# Fitting an antibody Fv to a KH domain

A glutamate on a helix, with the antibody's CDR-H3 loop folded against it, marks this binding site. The target is the KH domain of heterogeneous nuclear rnp K-like protein 2 from Vanderwaltozyma polyspora.

Target sequence: IINIRVLVTRAQCSAIIGTKGDRIKSLIENRGVRMIASNQTLPDSDERLLEIQGTSMAITKVLEDI

Starting Fv: VH: QVQLVQSGAEVKKPGASVKVSCKASGYTFTDYGMNWVRQATGQGLEWMGWIAPENGLTGYAQKFQGRVTMTRNTSISTAYMELSSLRSEDTAVYYCARGIRFYLPKGLDYWGQGTTVTVSS VL: QSVLTQPPSVSAAPGQKVTISCSGSSSDFDYMGVSWYQQLPGTAPKLLIYDDNKRASGIPDRFSGSKSGTSATLGITGLQTGDEADYYCGTDNIFSPSVFVFGGGTKLTVL

The two are predicted to dock like this:
């Protein structure tokens, strides 16, 4: 079980989250990972933090999908 | 039929630890997340965390980070919640509850009978 | 835990309809699935509604759920004295380490 943090733009984060959160929820359940999307950008940045926790194999599959 | 059976009531002193068990039956234990929820007398429900039995991944409410450990033994379909450094305000009924989904509970569809933990000096 | 606000109590007569509200504090509420729980005195909670408006197995259709904006609503029609209980909303949350949170609860009195 490892934890990674990925910087994504606001637009990228919205695409990963999907309509009413349907895409990120599907990724969580289908890949067996914990995902937390920051609801605000980092200070002085257009980027948001996306945390992903799971096995290295599961996280790799998530990263391929996004 | 899904059933969650919890261990019996505990009386503890402040500073001690408690470990509550939850034995699942009637479904494939590793297909659903297991959640822990507590309720002090006359108070509301408080989510403590969850465990994904398949791989042991956990998520804890921030309030309990550093004091709670959730584990499982898949060979006997049993989940455990251990709370350390007990205080009088930890006196509550502790429930296990199955999530509809692995990692986002989405809903807690089956509940154990509850385990009363009393912390008194 | 994030705050979900419920009225502390509601009441209505047998046979009538009541609604119980659950308000989120954030515009992100639209991304959160809402579930509803009934807790009869001295018992464990029971799931009524999940994913905003889906009834759990065995729950009669006089229980309904909806969500709009920053608010979710549990509706109960044809009230019976056996419906007198505490009712909780809960949400899953993709924006917080605390991935689930309950509202404060609402006591329903059937007069």
């Amino acid at each position: 079980i490892i934890n990674i943090r990925v910087l994504v733009t606001r637009a990228q984060c919205s695409a990963i989250i999907g309509t009413k959160g349907d895409r990120i929820k599907s990724l969580i359940e289908n890949r067996g990972v914990r995902m937390i999307a920051s609801n605000q950008t980092l200070p002085d940045s257009d980027e948001r933090l996306l945390e992903i926790q799971g096995t290295s194999m599961a996280i790799t599959k998530v990263l391929e999908d996004i | 039929q899904v059933q969650l059976v919890q261990s019996g009531a505990e009386v503890k002193k402040p500073g001690a630890s408690v470990k509550v068990s939850c034995k699942a039956s009637g479904y494939t234990f590793t297909d659903y997340g297991m959640n822990w929820v507590r309720q002090a007398t006359g108070q509301g429900l408080e989510w403590m965390g969850w465990i994904a039995p398949e791989n042991g991944l956990t998520g804890y409410a921030q309030k309990f980070q550093g004091r709670v450990t959730m584990t499982r033994n898949t060979s006997i379909s049993t989940a455990y919640m251990e709370l350390s450094s007990l205080r009088s305000e930890d006196t509550a009924v502790y429930y296990c509850a199955r999530g509809i989904r692995f990692y986002l509970p989405k809903g807690l569809d089956y509940w154990g009978q509850g385990t009363t933990v009393t912390v008194s000096s | 835990q994030s705050v979900l606000t419920q009225p502390p109590s509601v009441s209505a007569a047998p046979g009538q309809k009541v609604t119980i509200s659950c308000s989120g504090s954030s515009s992100d509420f639209d991304y959160m699935g809402v579930s509803w729980y009934q807790q009869l005195p001295g018992t464990a909670p029971k799931l009524l509604i999940y994913d905003d408006n889906k009834r759990a197995s065995g729950i009669p259709d006089r229980f309904s759920g909806s969500k709009s904006g920053t608010s979710a609503t549990l509706g109960i029609t044809g009230l019976q004295t056996g419906d007198e209980a505490d009712y909780y909303c809960g949400t899953d949350n993709i924006f917080s380490p605390s991935v689930f949170v309950f509202g404060g609860g609402t006591k329903l009195t059937v007069l």

Every verdict on binding here comes from computation, as does every structure; nothing is measured. Antibody residues carry H: (heavy) or L: (light), target residues have no prefix, and numbering runs sequentially along each chain. Each design is built from and compared with the incumbent, the best design so far.

## Design 1

What does H:F102->K do in CDR-H3?

Prediction: It ranks far higher and becomes the incumbent. Both residues hydrogen-bond to E29 through their backbone, but lysine plausibly suits the acidic neighbor better. Elsewhere, H:N55 gains a hydrogen bond to the G32 backbone and H:L104 settles against E29.

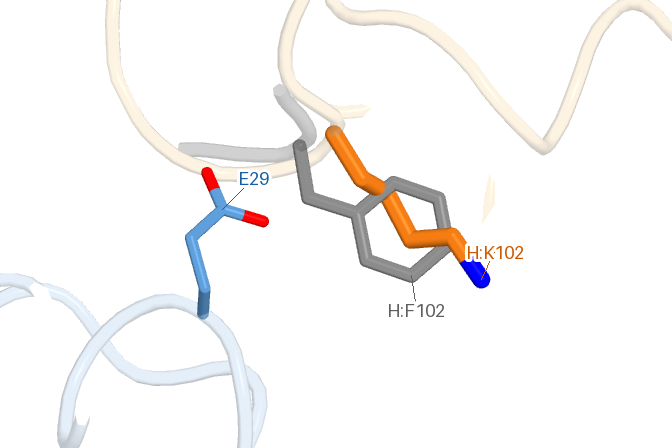
H:F102->K beside E29, with the old side chain gray, the new one orange and the target blue. Each close-up shows one of several predicted models, with close polar atoms joined by dashes; the text follows the consensus of the predictions, so the two can differ.

## Design 2

How does H:N55->F + H:L57->M + H:K102->R fare?

Prediction: It scores below the incumbent. In CDR-H2, H:F55 trades the G32 hydrogen bond for packing against I1 and T55, while H:M57 keeps leucine's partners. H:R102 loses the bond to E29. Either lost bond could matter, but neither is tested alone.

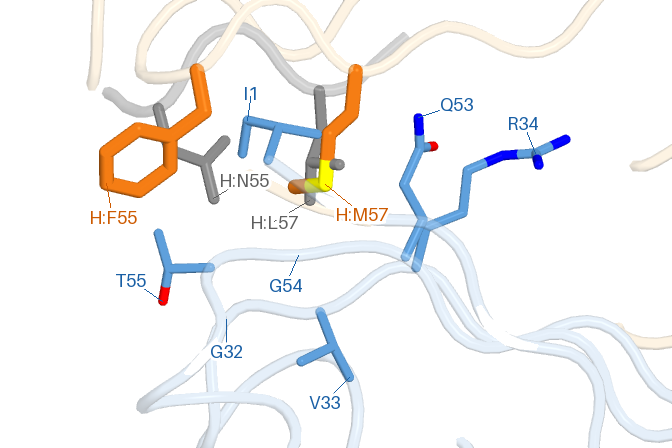
H:N55->F + H:L57->M near I1, G32, V33, Q53 and T55.

## Design 3

What follows from L:S96->N in CDR-L3?

Prediction: Modelled binding is essentially unchanged, and the incumbent stays. A backbone-to-backbone hydrogen bond with A37 gives way to contact with I36, perhaps an even exchange.

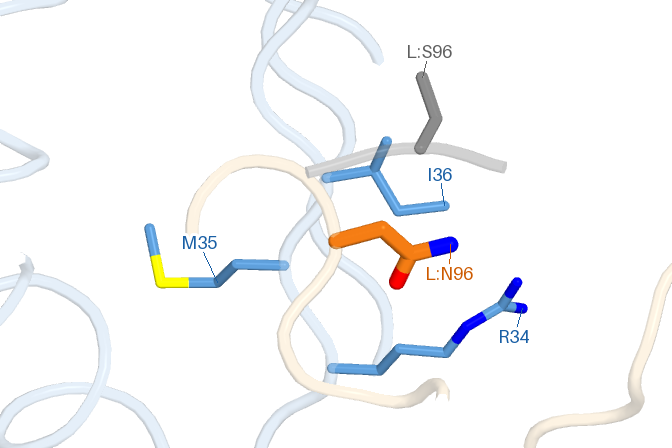
L:S96->N near R34, M35 and I36, with the old binder overlaid on the new pose.

## Design 4

Where does L:D30->I + L:Y31->E + L:D92->W rank?

Prediction: It ranks about level and is not kept. L:I30 lets go of K20, and L:E31 only grazes it, losing tyrosine's contacts with I17 and K25. L:W92 replaces a salt bridge to K25 with packing against K25 and I28. New contacts from L:M32 to G21 and K25 may help offset the losses.

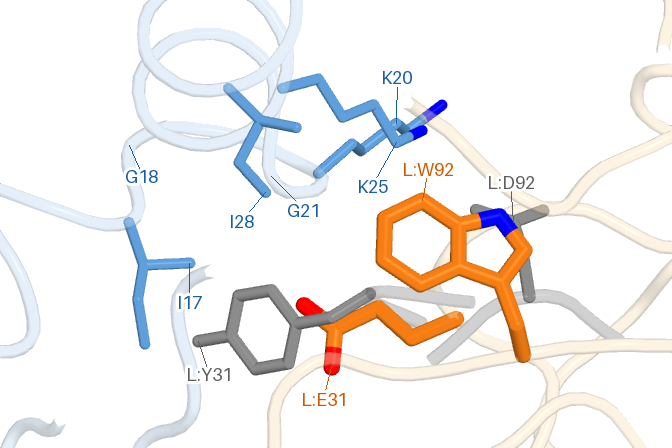
L:Y31->E + L:D92->W among I17, K20, G21, K25 and I28.

## Design 5

What is the effect of H:Y103->R in CDR-H3?

Prediction: Computed affinity decreases sharply. Tyrosine lies across I28, E29 and G32, whereas arginine packs against G32 alone. An added hydrogen bond to the E29 backbone and a salt bridge from H:R101 to E29 do not compensate, suggesting that a long, charged side chain fits this patch poorly.

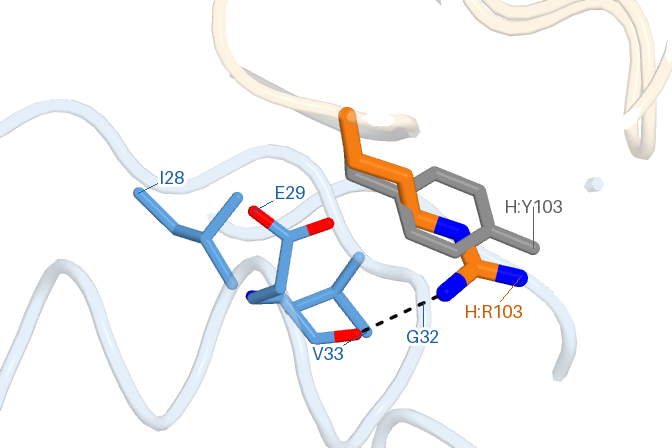
H:Y103->R beside I28, E29, G32 and V33.

## Design 6

How does H:Y103->H compare?

Prediction: It roughly ties with the incumbent, which stays. Histidine preserves tyrosine's packing and backbone hydrogen bond, although H:L104 loses its hold on E29. A smaller polar ring seems sufficient.

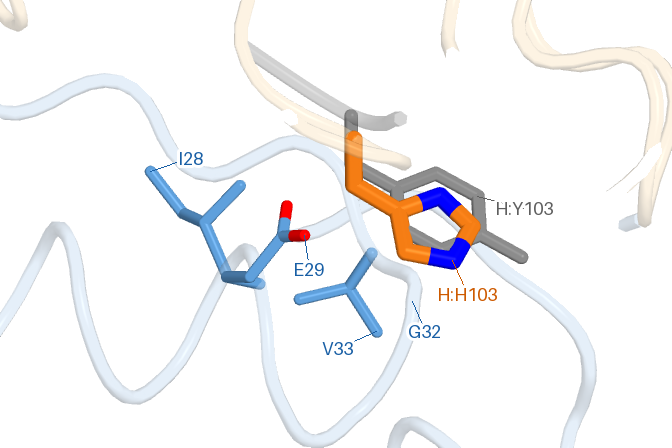
H:Y103->H with I28, E29, G32 and V33.

## Design 7

What happens with L:D30->W in CDR-L1?

Prediction: The ranking hardly moves, so aspartate remains. Tryptophan rests against K20 as aspartate does, and L:V99 picks up contact with I36. A negative charge appears dispensable here.

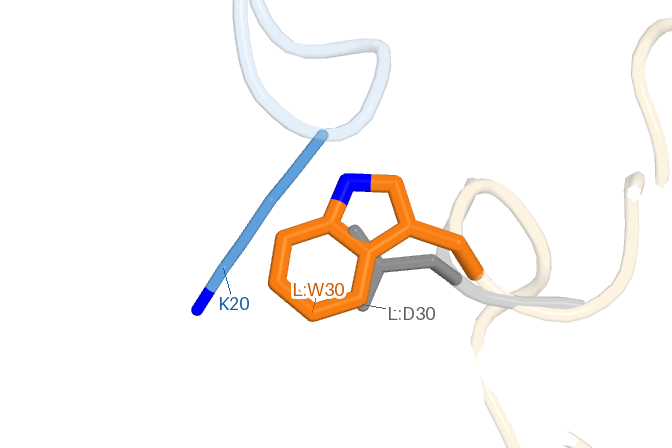
L:D30->W next to K20.

## Design 8

What does H:G59->S do in CDR-H2?

Prediction: It comes out behind. Glycine and serine both merely brush R34, so the contacts do not explain the drop.

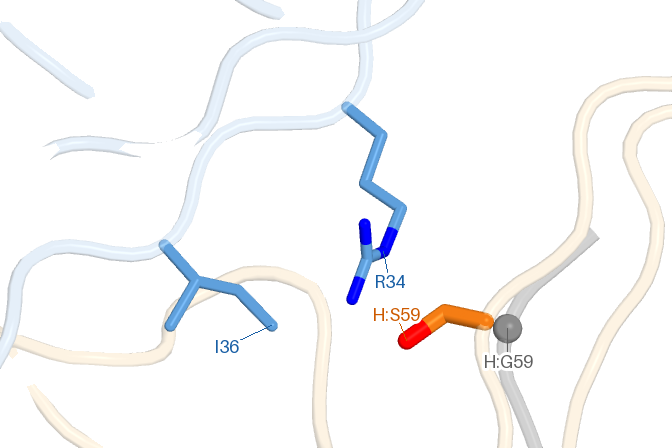
H:G59->S near R34 and I36.

## Design 9

How does H:Y103->N fare?

Prediction: Expected binding is about the same, and tyrosine stays. Asparagine covers I28, E29 and G32, keeps the backbone hydrogen bond and adds one to the E29 backbone, while H:L104 loses its E29 contacts. A flat, neutral amide can apparently stand in for the ring.

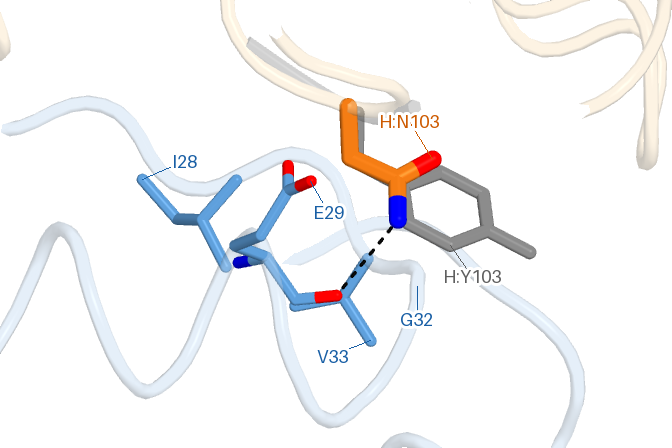
H:Y103->N beside I28, E29, G32 and V33.

## Design 10

What follows from H:L57->R in CDR-H2?

Prediction: It ranks far lower. Leucine nestles against I1, V33 and Q53; arginine instead hydrogen-bonds to the backbones of G32 and Q53. H:N55 also loses its bond to G32, and H:L104 its packing against E29. This spot probably needs nonpolar packing more than polar bonds.

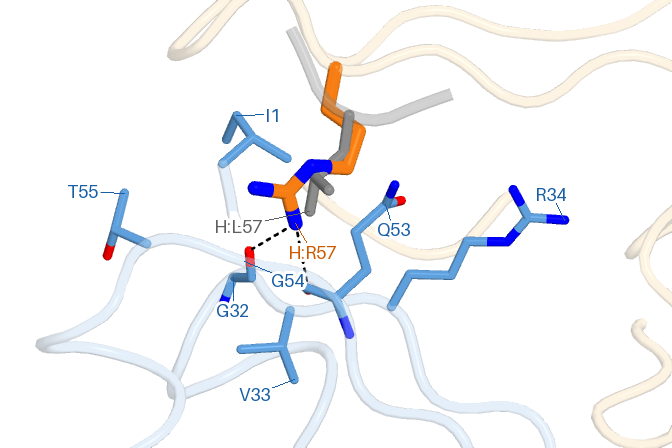
H:L57->R among I1, G32, V33 and Q53.

## Design 11

Where does H:Y103->L rank?

Prediction: It scores far below the incumbent. Leucine still reaches I28 and G32 but loses both the packing and the backbone hydrogen bond with E29. A branched, wholly nonpolar side chain may sit badly beside the glutamate.

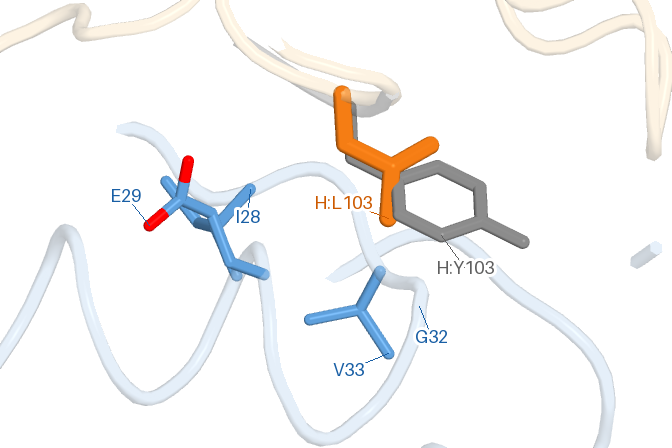
H:Y103->L with I28, E29, G32 and V33.

## Design 12

What is the effect of H:N55->I + H:Y103->N + L:Y31->Q?

Prediction: Modelled binding is reduced. H:I55 touches G32 without hydrogen-bonding to it, and L:Q31 keeps K20 and K25 but loses I17. H:N103 makes the same contacts as in design 9, where it is neutral, so suspicion falls on the other mutations or on the combination.

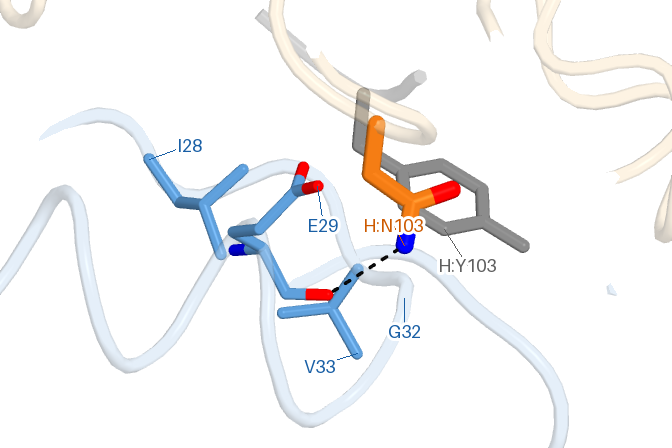
H:Y103->N, one of this design's mutations, near I28, E29, G32 and V33.

## Design 13

What does L:V99->P do in CDR-L3?

Prediction: Computed affinity increases, making this the incumbent. Proline, like valine, only skims R34, but nearby L:P97 gains a backbone hydrogen bond to that arginine, while H:L104 loses its packing against E29. Proline restricts the backbone and may hold the loop in a shape suited to the target's strand.

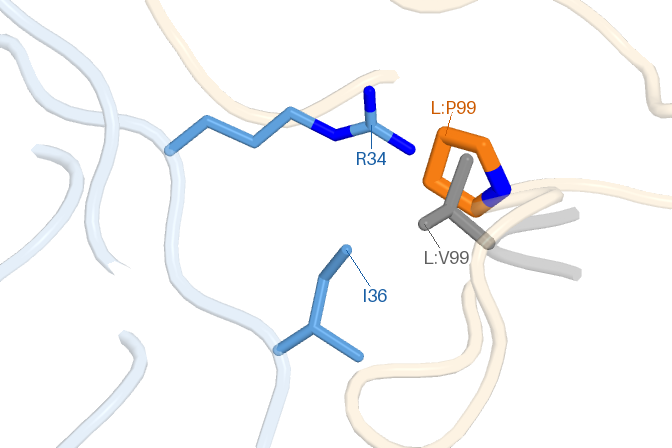
L:V99->P near R34 and I36.

## Design 14

How does L:F95->N fare in the same loop?

Prediction: It ranks lower. Phenylalanine spans I17, A37 and N39, whereas asparagine makes only glancing contact with I36 and A37. The large hydrophobic ring probably fills space that a small amide cannot.

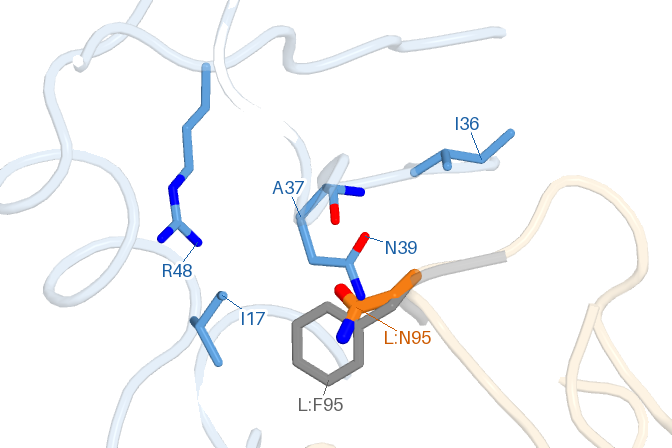
L:F95->N among I17, I36, A37 and N39.

## Design 15

What happens with L:Y31->K + L:G33->D + L:S96->G?

Prediction: It comes out ahead and becomes the incumbent. L:D33 forms a salt bridge with K25, which glycine hardly reaches. L:K31 preserves tyrosine's contacts with I17, K20 and K25, and L:G96 stays at the fringe near I36.

Elsewhere, L:P99 now packs against R34 and a close approach of like charges between H:K106 and K25 disappears, though L:D30 loses K20 and L:I94 loses K25. Better charge pairing around K25 is a plausible cause, but no mutation can be credited alone.

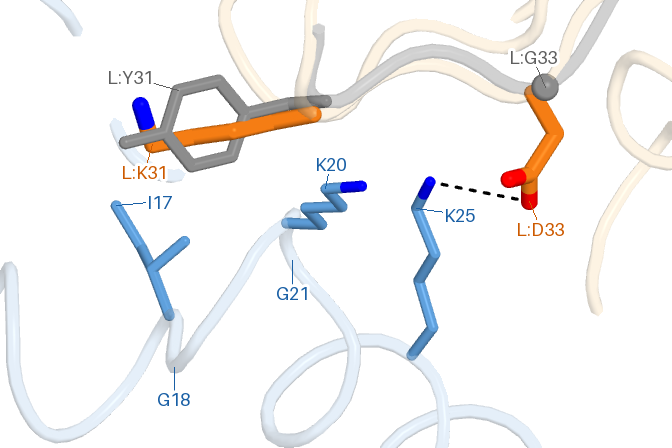
L:Y31->K + L:G33->D beside I17, K20 and K25.

## Design 16

What does H:Y103->L do on this incumbent?

Prediction: Expected affinity decreases. This time leucine retains tyrosine's contacts, so they do not explain the result. Farther away, H:L57 and L:P99 part from R34 and L:D28 loses a hydrogen bond to N39, while H:T58 gains a backbone bond to R34 and H:L104 packs against E29. Leucine may subtly shift the whole fit.

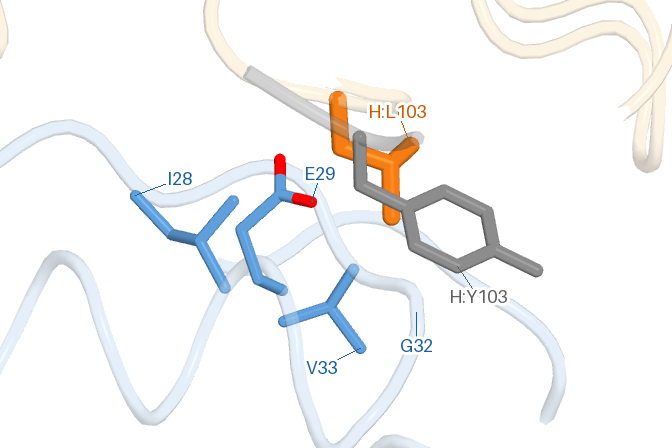
H:Y103->L near I28, E29, G32 and V33.

## The best design

Design 15 is the best overall and ranks far higher than the start. It carries H:F102->K + L:Y31->K + L:G33->D + L:S96->G + L:V99->P.

Final Fv: VH: QVQLVQSGAEVKKPGASVKVSCKASGYTFTDYGMNWVRQATGQGLEWMGWIAPENGLTGYAQKFQGRVTMTRNTSISTAYMELSSLRSEDTAVYYCARGIRKYLPKGLDYWGQGTTVTVSS VL: QSVLTQPPSVSAAPGQKVTISCSGSSSDFDKMDVSWYQQLPGTAPKLLIYDDNKRASGIPDRFSGSKSGTSATLGITGLQTGDEADYYCGTDNIFGPSPFVFGGGTKLTVL

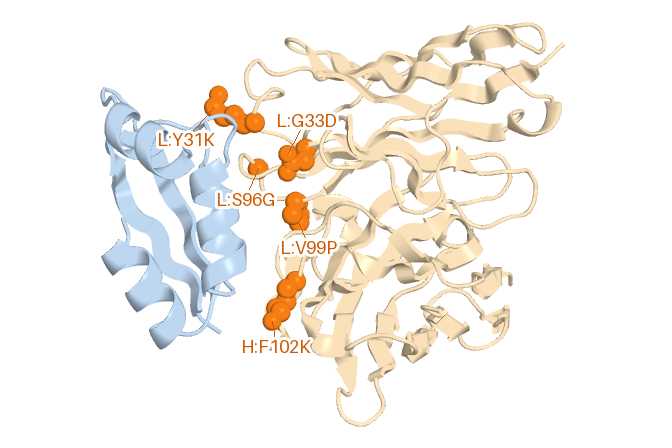
The whole final complex, with the target pale blue, the binder pale orange and side chains that differ from the start as orange spheres.

## What this target wants

Around E29, the predictions favor a CDR-H3 that hydrogen-bonds through its backbone, with lysine rather than phenylalanine at H:102. At H:103 they favor a flat, neutral side chain with some polarity: tyrosine, histidine or asparagine. K25 is met by aspartates at L:33 and L:92 in the best model, although neither is tested alone.

Along the strands, the predictions favor hydrophobic packing from leucine at H:57 and phenylalanine at L:95, with proline at L:99 near R34. They also lean toward keeping H:N55 and its bond to G32, since both combinations that replace it rank lower.

They disfavor arginine at H:57 or H:103, leucine at H:103, asparagine at L:95 and serine in place of H:G59. At H:57 and H:103 especially, extra polar bonds do not appear to repay lost packing.